Fitting a minibinder to a bacterial chalcone isomerase domain

A protein surface that mixes oily side chains with charged ones poses an awkward problem. Covering the oily parts releases water, which is favorable, but covering a charge is costly unless something replaces the water it loses. The site considered here, on a bacterial chalcone isomerase domain-containing protein, had valine, leucine and tryptophan alongside lysines, arginines and acids.

The target sequence: MIDRRQLVLAAAAGLLLARPAVAQMTIAGQTFPATMKVGNAELVLNGVGTRSVAWLDGYAAALYLSKRANTPDQVVATPGAKRLQLRMLQTAPAKEFVKAIDKGFRRNTPAAQQPALAQRQAALDAQVMAAKQVKKGDVVNLDYLPGRGLVFSMNGKPGGADLPGEDLYAAVLRIFLGDRPVDERLKAGLLGQPKS

The starting minibinder, 78 residues long: MSEEEREERLERLRKKIERFLLPALFVAGEEADKVAERYVKLMERAESIEERQRVLEEFEEVMREFFREEGVPLLDYE

This is the structural model for those sequences.
């Protein structure tokens, strides 16, 4: 017969063997769930951050992966679906996002790789421009779906055709996670690191 | 002036600064962020209307030059 002390130890051992749940995270008034279904995959929250200048928060962002990753190279190498979600805290014309995407590509993509990406980059720009503007409260997803490629969507609506290639999605990720990211604090947050 | 009038002036000044911070959110990198935050602090510390006006004019000039170097058309922000 198992006494209460043995039962308590068995329950505690069960809790210690259970996989720790990924916690939801809140930043800039935005709560990101611990998991998210993207396509047919259940993804886990890797990290969150903001793009901010002084008191202005432009957007809050979250990175979702099949498993935790702590460096840009580990993120890119992580298999399966990925989601980079931006929740807009300011309204801006779509052309400003296109400028940011283009600048991020130029600064963070090795020069030798840029010609192979140029047509697909222009296609992404066109999908973003079709929105005309991105409004406060909009949810922008930059997803990688295996077998499909990059899927840009706003508020759950795809902006256009899938853009194939892991190389393209890696270049998009490097806008945020590369050596010259849009915001170093945002990069650290998306990688699950303390703010610097 | 009254406390309410002072608060309204500070809010209008904050709104003017925000119009120049908005482009920095999407185009400028860490360098422009640091410049913008420095001028925001200088604006908050200014003790006179004349000093605030000089700080704002210098901020506009510096940010306009930075946006020009980054290939951002000046007309988009005026």

All structures and binding outcomes here were computed predictions, not measurements. A script chose the mutations and applied each set to the parent sequence, meaning the best design up to that point.

In the starting model, the binder's first helix lay against target residues R51 to G58, and binder F26 reached target A92, E96 and F97. The other two helices and the tail added several salt bridges.

The first design, E70D, was predicted to bind about as well as the start and was not kept. In the binder's third helix, E70 had formed a salt bridge with target K103. The shorter aspartate only grazed K103 and R106, while binder V72 gained contact with target K99. The bridge may have been worth little, or its loss was offset.

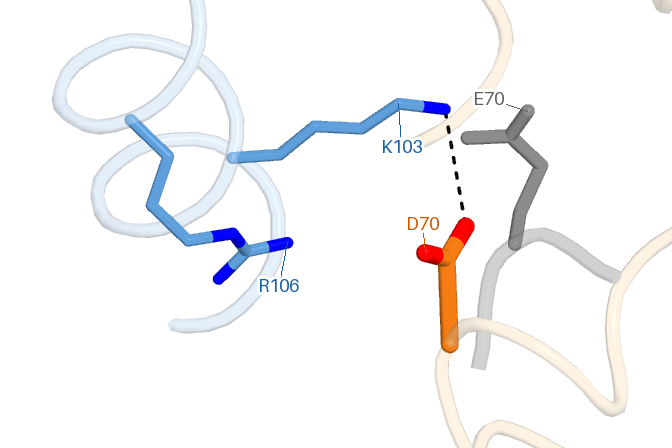
E70D near target K103 and R106, with the old side chain in gray, the new one in orange and target residues in blue. Here and below, any dashes link polar atoms that lie close in one sampled model; the text follows the consensus of the predictions, so the two can differ.

P73D, in the loop after the third helix, was predicted to bind far better and became the parent sequence. Proline had only brushed target K99, and aspartate made no consistent target contact, so the contacts did not explain the gain.

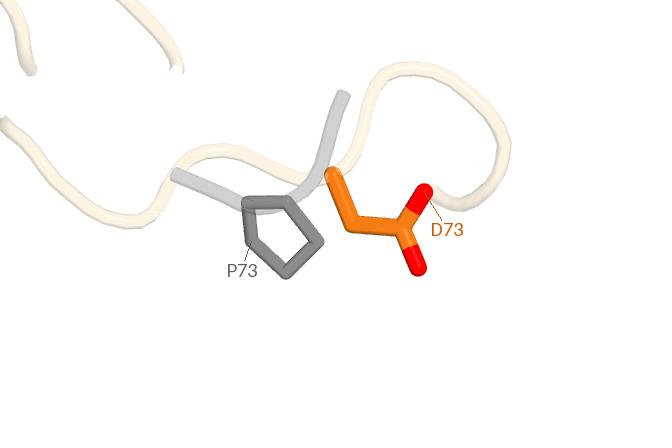
P73D, with the old binder laid onto the new pose and no target residue near enough to draw.

A28P, E70N and Y77F together were expected to help, and all were kept. In the loop after the first helix, proline rested against target K103 and R107, where alanine had hardly reached K103. Binder N70 traded the salt bridge to K103 for a backbone hydrogen bond, and F77 stayed against target P93 and E96 without tyrosine's hydrogen bond. Binder F26, V27 and G29 gained backbone hydrogen bonds to target K103, R51 and V182, respectively. Proline may have steadied this loop, though its effect was not isolated.

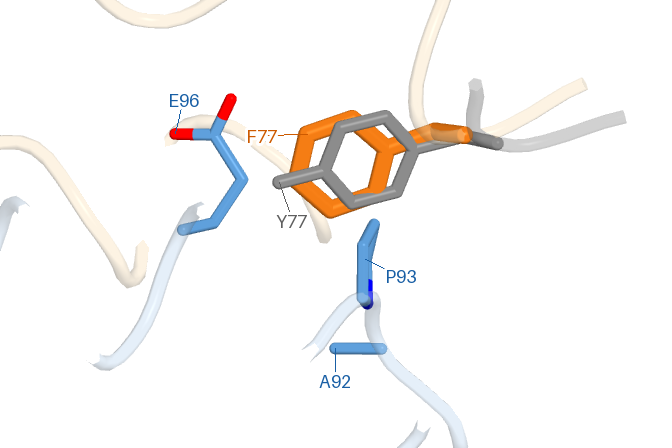
Y77F beside target A92, P93 and E96.

With A24G, P28H and E30K, the design was less likely to bind, by the model. Histidine added a hydrogen bond to the backbone of target A100, but glycine gave up alanine's contact with target V53, and lysine lost glutamate's contact with target E184. Binder F26 also lost its backbone bond. Glycine's flexibility may additionally have loosened the first helix.

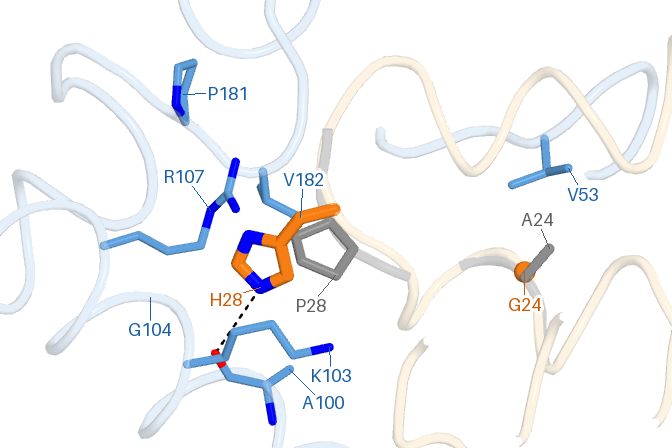
P28H and A24G among target residues including V53, A100, K103 and R107.

V27L, E30Y and E37M were expected to hurt, and were dropped. Binder residue 27 kept its backbone bond to target R51, but tyrosine lost touch with target E184, and methionine exchanged a salt bridge with target R185 for contact with A54. Less polar side chains on the second helix apparently offered little in return.

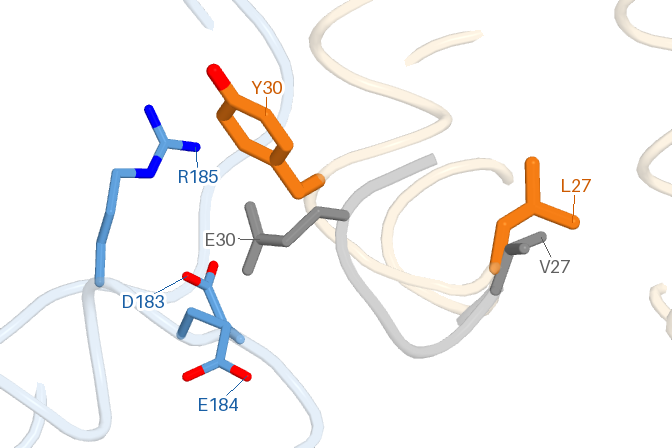
E30Y and V27L with target D183, E184 and R185.

The design carrying L21F, E37T and D76S was predicted to bind better and became the parent sequence. Phenylalanine covered target A54, W55 and L56, as leucine had, while threonine gave up the bridge to target R185. In the tail, serine removed an acid that had paired with target K95 but sat near the negative E96. Binder D73 took over both relationships. Less crowding of acids may have helped, but no single mutation could be credited.

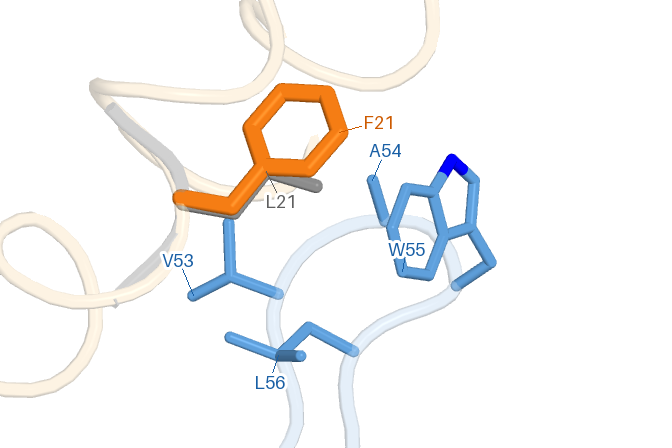
L21F against target V53, A54, W55 and L56.

G29F alone was predicted to bind worse. This loop position kept its backbone bond to target V182, and the new ring met D183 and R185. However, binder F26 lost its hydrogen bond to target K103, and binder P28 slipped off V182. The loop probably settled better around a small, flexible glycine.

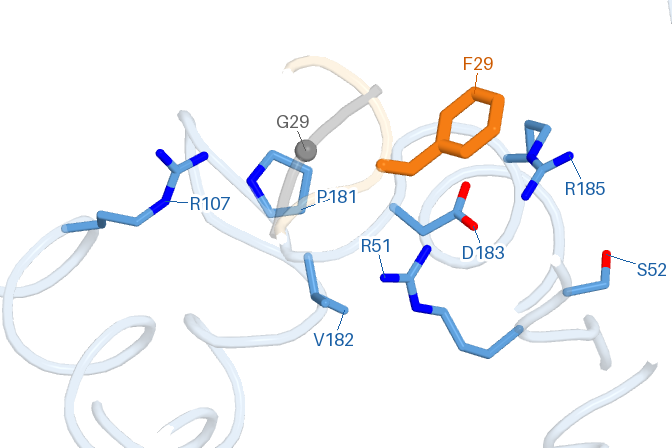
G29F with nearby target residues including R51, V182, D183 and R185.

E18S, L25A, P28D and N70M made binding far less likely, by the model. Binder L25 had nestled among target R51, S52, V53 and G58, and alanine retained only the backbone bond to R51. Serine largely withdrew from target W55, and methionine lost the backbone bond to target K103. Aspartate's new salt bridge to target R107 evidently could not compensate.

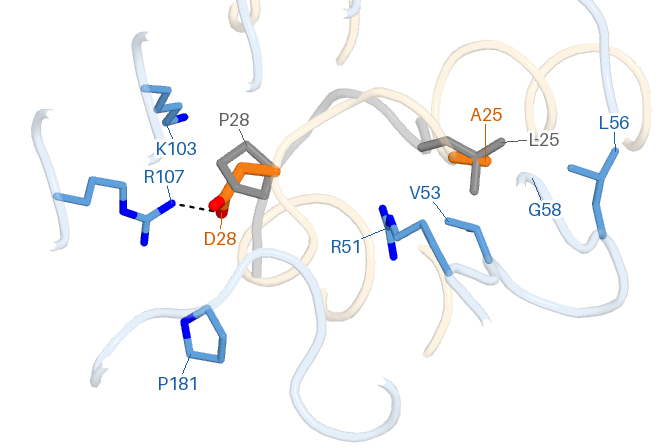
L25A and P28D with target residues including R51, V53, G58, K103 and R107.

L22S, L25K and V40L were expected to hurt greatly, and the model could not place the binder reliably. In the parent sequence, L22 had leaned on target Q90 and V40 had skimmed target A54. Putting a charge into L25's snug position was a plausible cause, though there were no dependable new contacts to check.

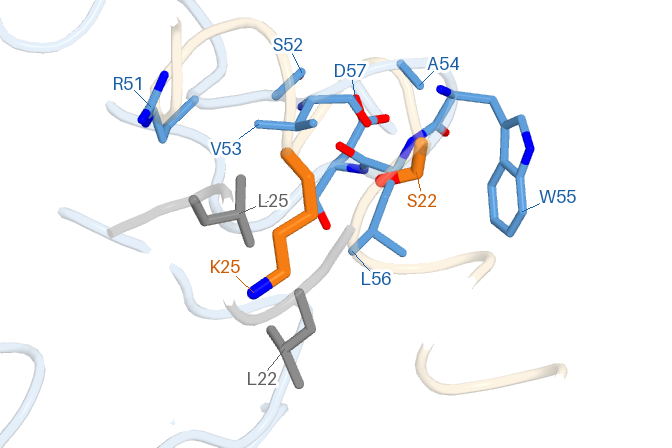
L25K and L22S laid onto the parent's pose, beside target R51 through D57.

E18K, F21L, E30N and G71A gave a design predicted to bind better, and it became the parent sequence. Lysine's long chain lay along target W55 and L56 and hydrogen-bonded to Q90. The restored leucine covered the same residues as phenylalanine, and binder I17 regained target W55. Asparagine replaced a likely repulsion from target D183 with a hydrogen bond, while alanine preserved glycine's backbone bond to target K99. Several of these changes could have contributed.

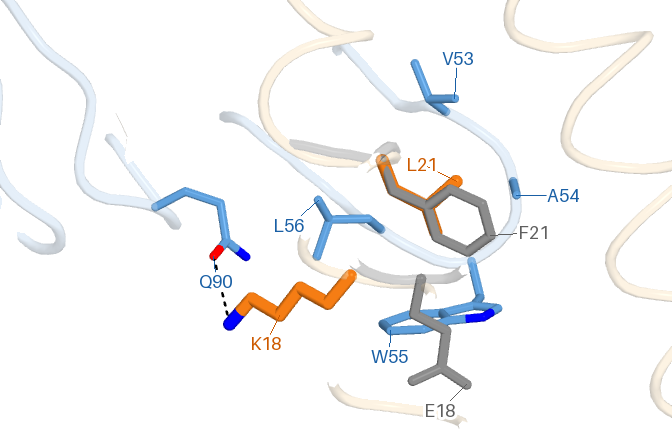
F21L and E18K with target V53 through L56 and Q90.

With L25Y, F26Q, A32W and D73Q, predicted binding was far worse, and no trustworthy arrangement emerged. The set enlarged the closely fitted binder L25, removed the ring that had met target A92, E96 and F97, added bulk near target V53 and neutralized the partner of target K95. Any of these might have upset the interface.

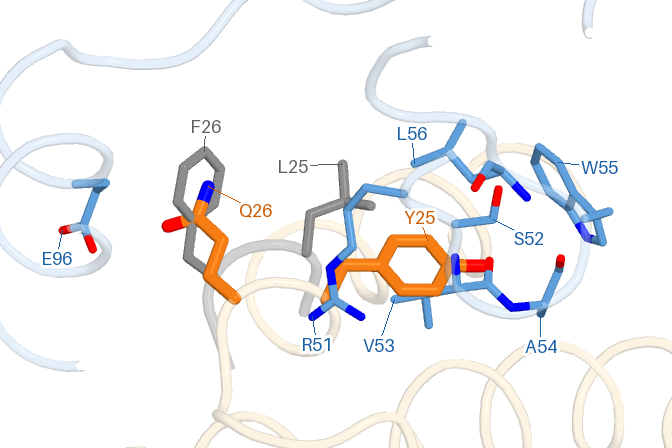
L25Y and F26Q laid onto the parent's pose, near target R51 through L56 and E96.

L21F, now on its own, was expected to hurt. The ring added contact with target V53, but binder I17 lost target W55, and binder K18 lost target L56 and Q90. Phenylalanine seemed to displace its neighbors, which suggested that its earlier success belonged to its companion mutations or to the different background.

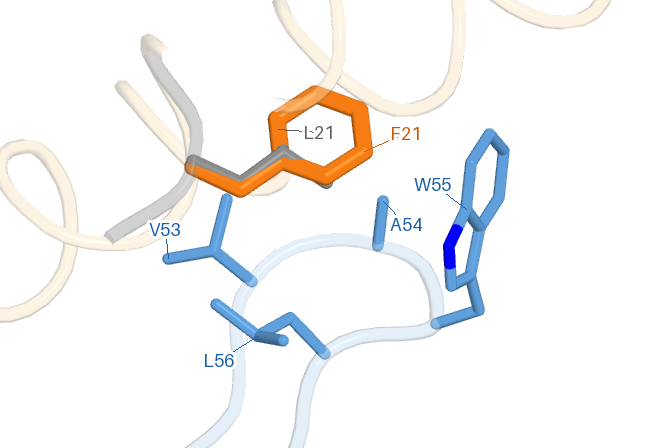
L21F beside target V53 through L56.

Combining R14Y, L21F and A24G left the design far less likely to bind, by the model. Tyrosine lost arginine's faint touch on target W55, and binder residues 18 and 21 also came away from that tryptophan. Glycine gained a backbone bond to target R51 but lost V53. Hydrogen bonds to target Q90 and D183 disappeared too, suggesting a poorer fit across the site.

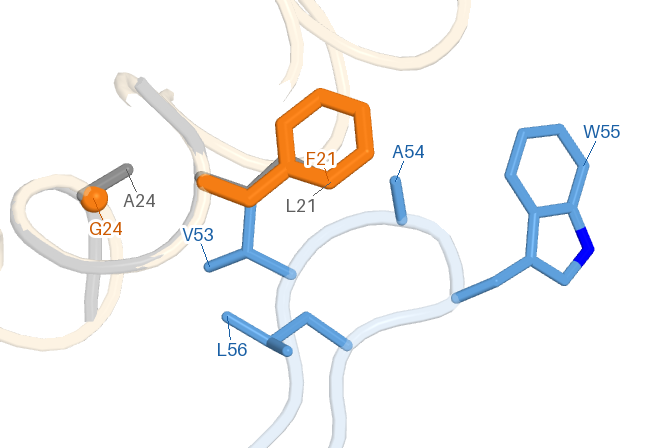
L21F and A24G with target V53, A54, W55 and L56.

The I17T, N70L and D73L design was predicted to bind far worse. Threonine scarcely reached target W55, which isoleucine had covered. Neither leucine held on to the target, so the links to its K103, K95 and E96 vanished. Oily side chains were probably poor partners for that charged helix.

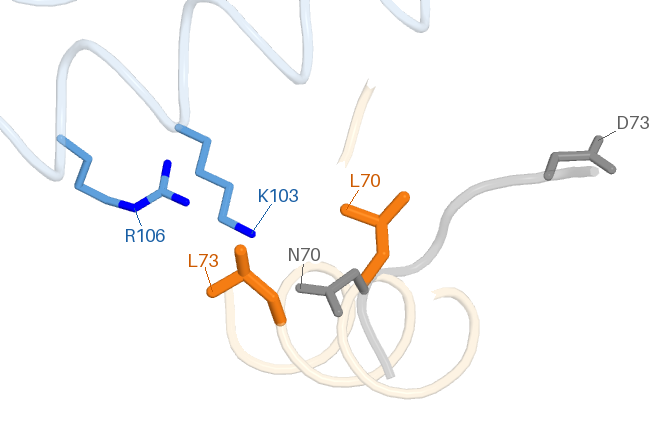
D73L and N70L with target K103 and R106, the old binder laid onto the new pose.

L21K, L25F, P28Y and T37L were expected to hurt severely, leaving the binder's placement uncertain. Binder T37 had been marginal, but L21, L25 and P28 had all fitted against the target. Charge beside target W55 and larger rings at the other two positions may have spoiled that fit.

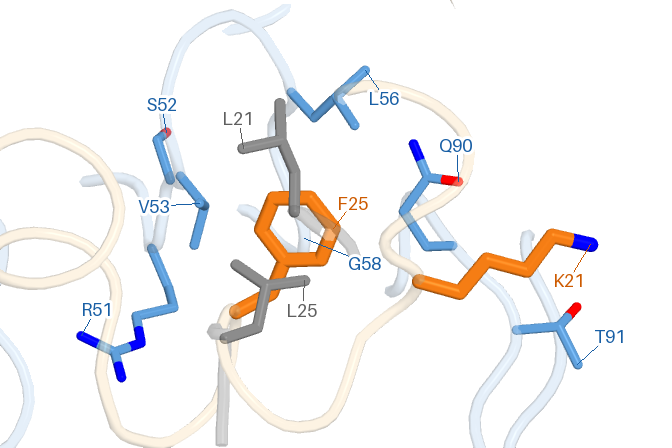
L25F and L21K with target residues including R51, V53, L56 and Q90.

K15R, L21F and L56F made binding less likely, by the model. Binder positions 15 and 56 had no lasting target contact before or after. The losses at binder I17 and K18 matched those from L21F alone, pointing to that mutation as the probable cause.

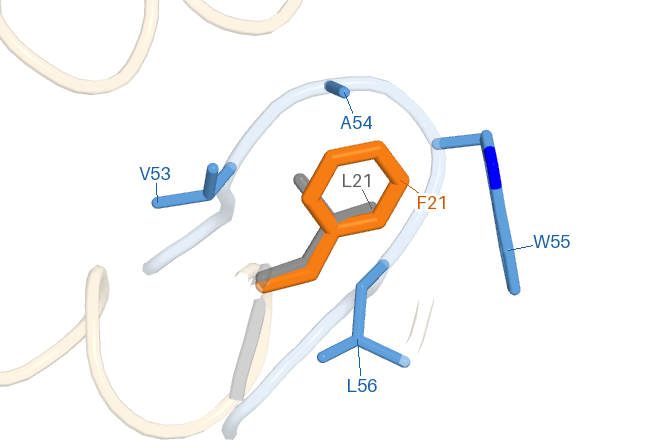
L21F next to the target's V53, A54, W55 and L56.

R12E left predicted binding essentially unchanged and was not adopted. Neither side chain at this first-helix position engaged the target, which probably explained why reversing the charge mattered so little.

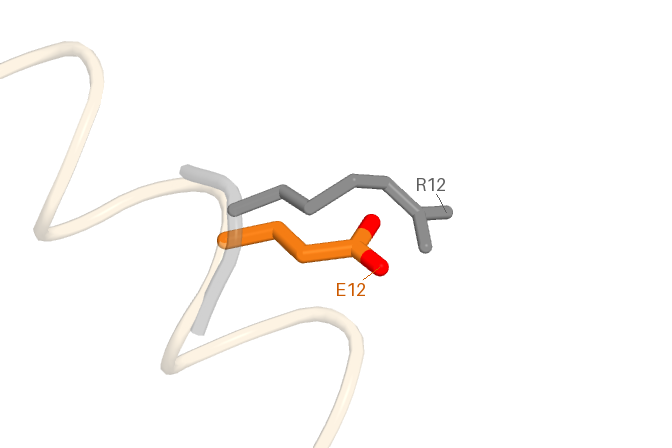
R12E, with no target residue near enough to draw.

The best design overall carried E18K, A28P, E30N, E37T, E70N, G71A, P73D, D76S and Y77F. It was predicted to bind far better than the start, with a confidently modelled interface.

Its sequence: MSEEEREERLERLRKKIKRFLLPALFVPGNEADKVATRYVKLMERAESIEERQRVLEEFEEVMREFFRENAVDLLSFE

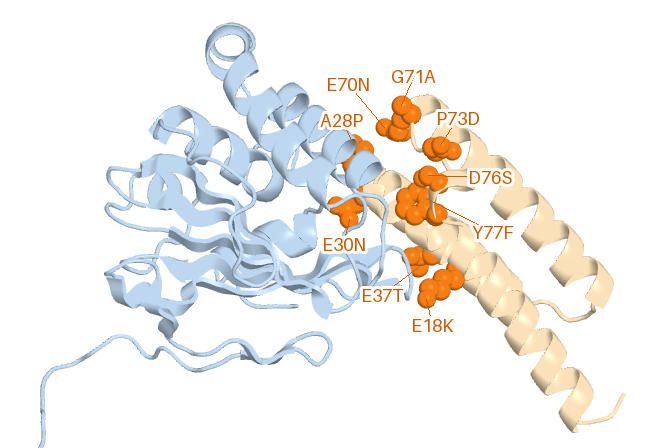
The whole final complex, with the target pale blue, the binder pale orange and side chains that differ from the start as orange spheres.

For this target, the predictions favored a closely fitted nonpolar face on the binder's first helix: I17 and L21 against target W55, A24 against V53, L25 among R51 to G58, and F26 against A92 and F97. Leucine suited position 21 better than phenylalanine, and K18 supplied both contact and a hydrogen bond at the edge. Every replacement of L25 came with far worse predicted binding, although always alongside other mutations.

Around that core, the predictions favored binder P28 and G29 in a loop that made backbone hydrogen bonds, a neutral polar N30 beside target D183, and polar N70 and acidic D73 facing the target's lysine-rich helix. Of the retained mutations, only P73D showed its benefit alone. The predictions argued against extra bulk at binder positions 21 and 29 and, less directly, against glycine at 24, a change of size or charge at 25, and oily residues at 70 and 73.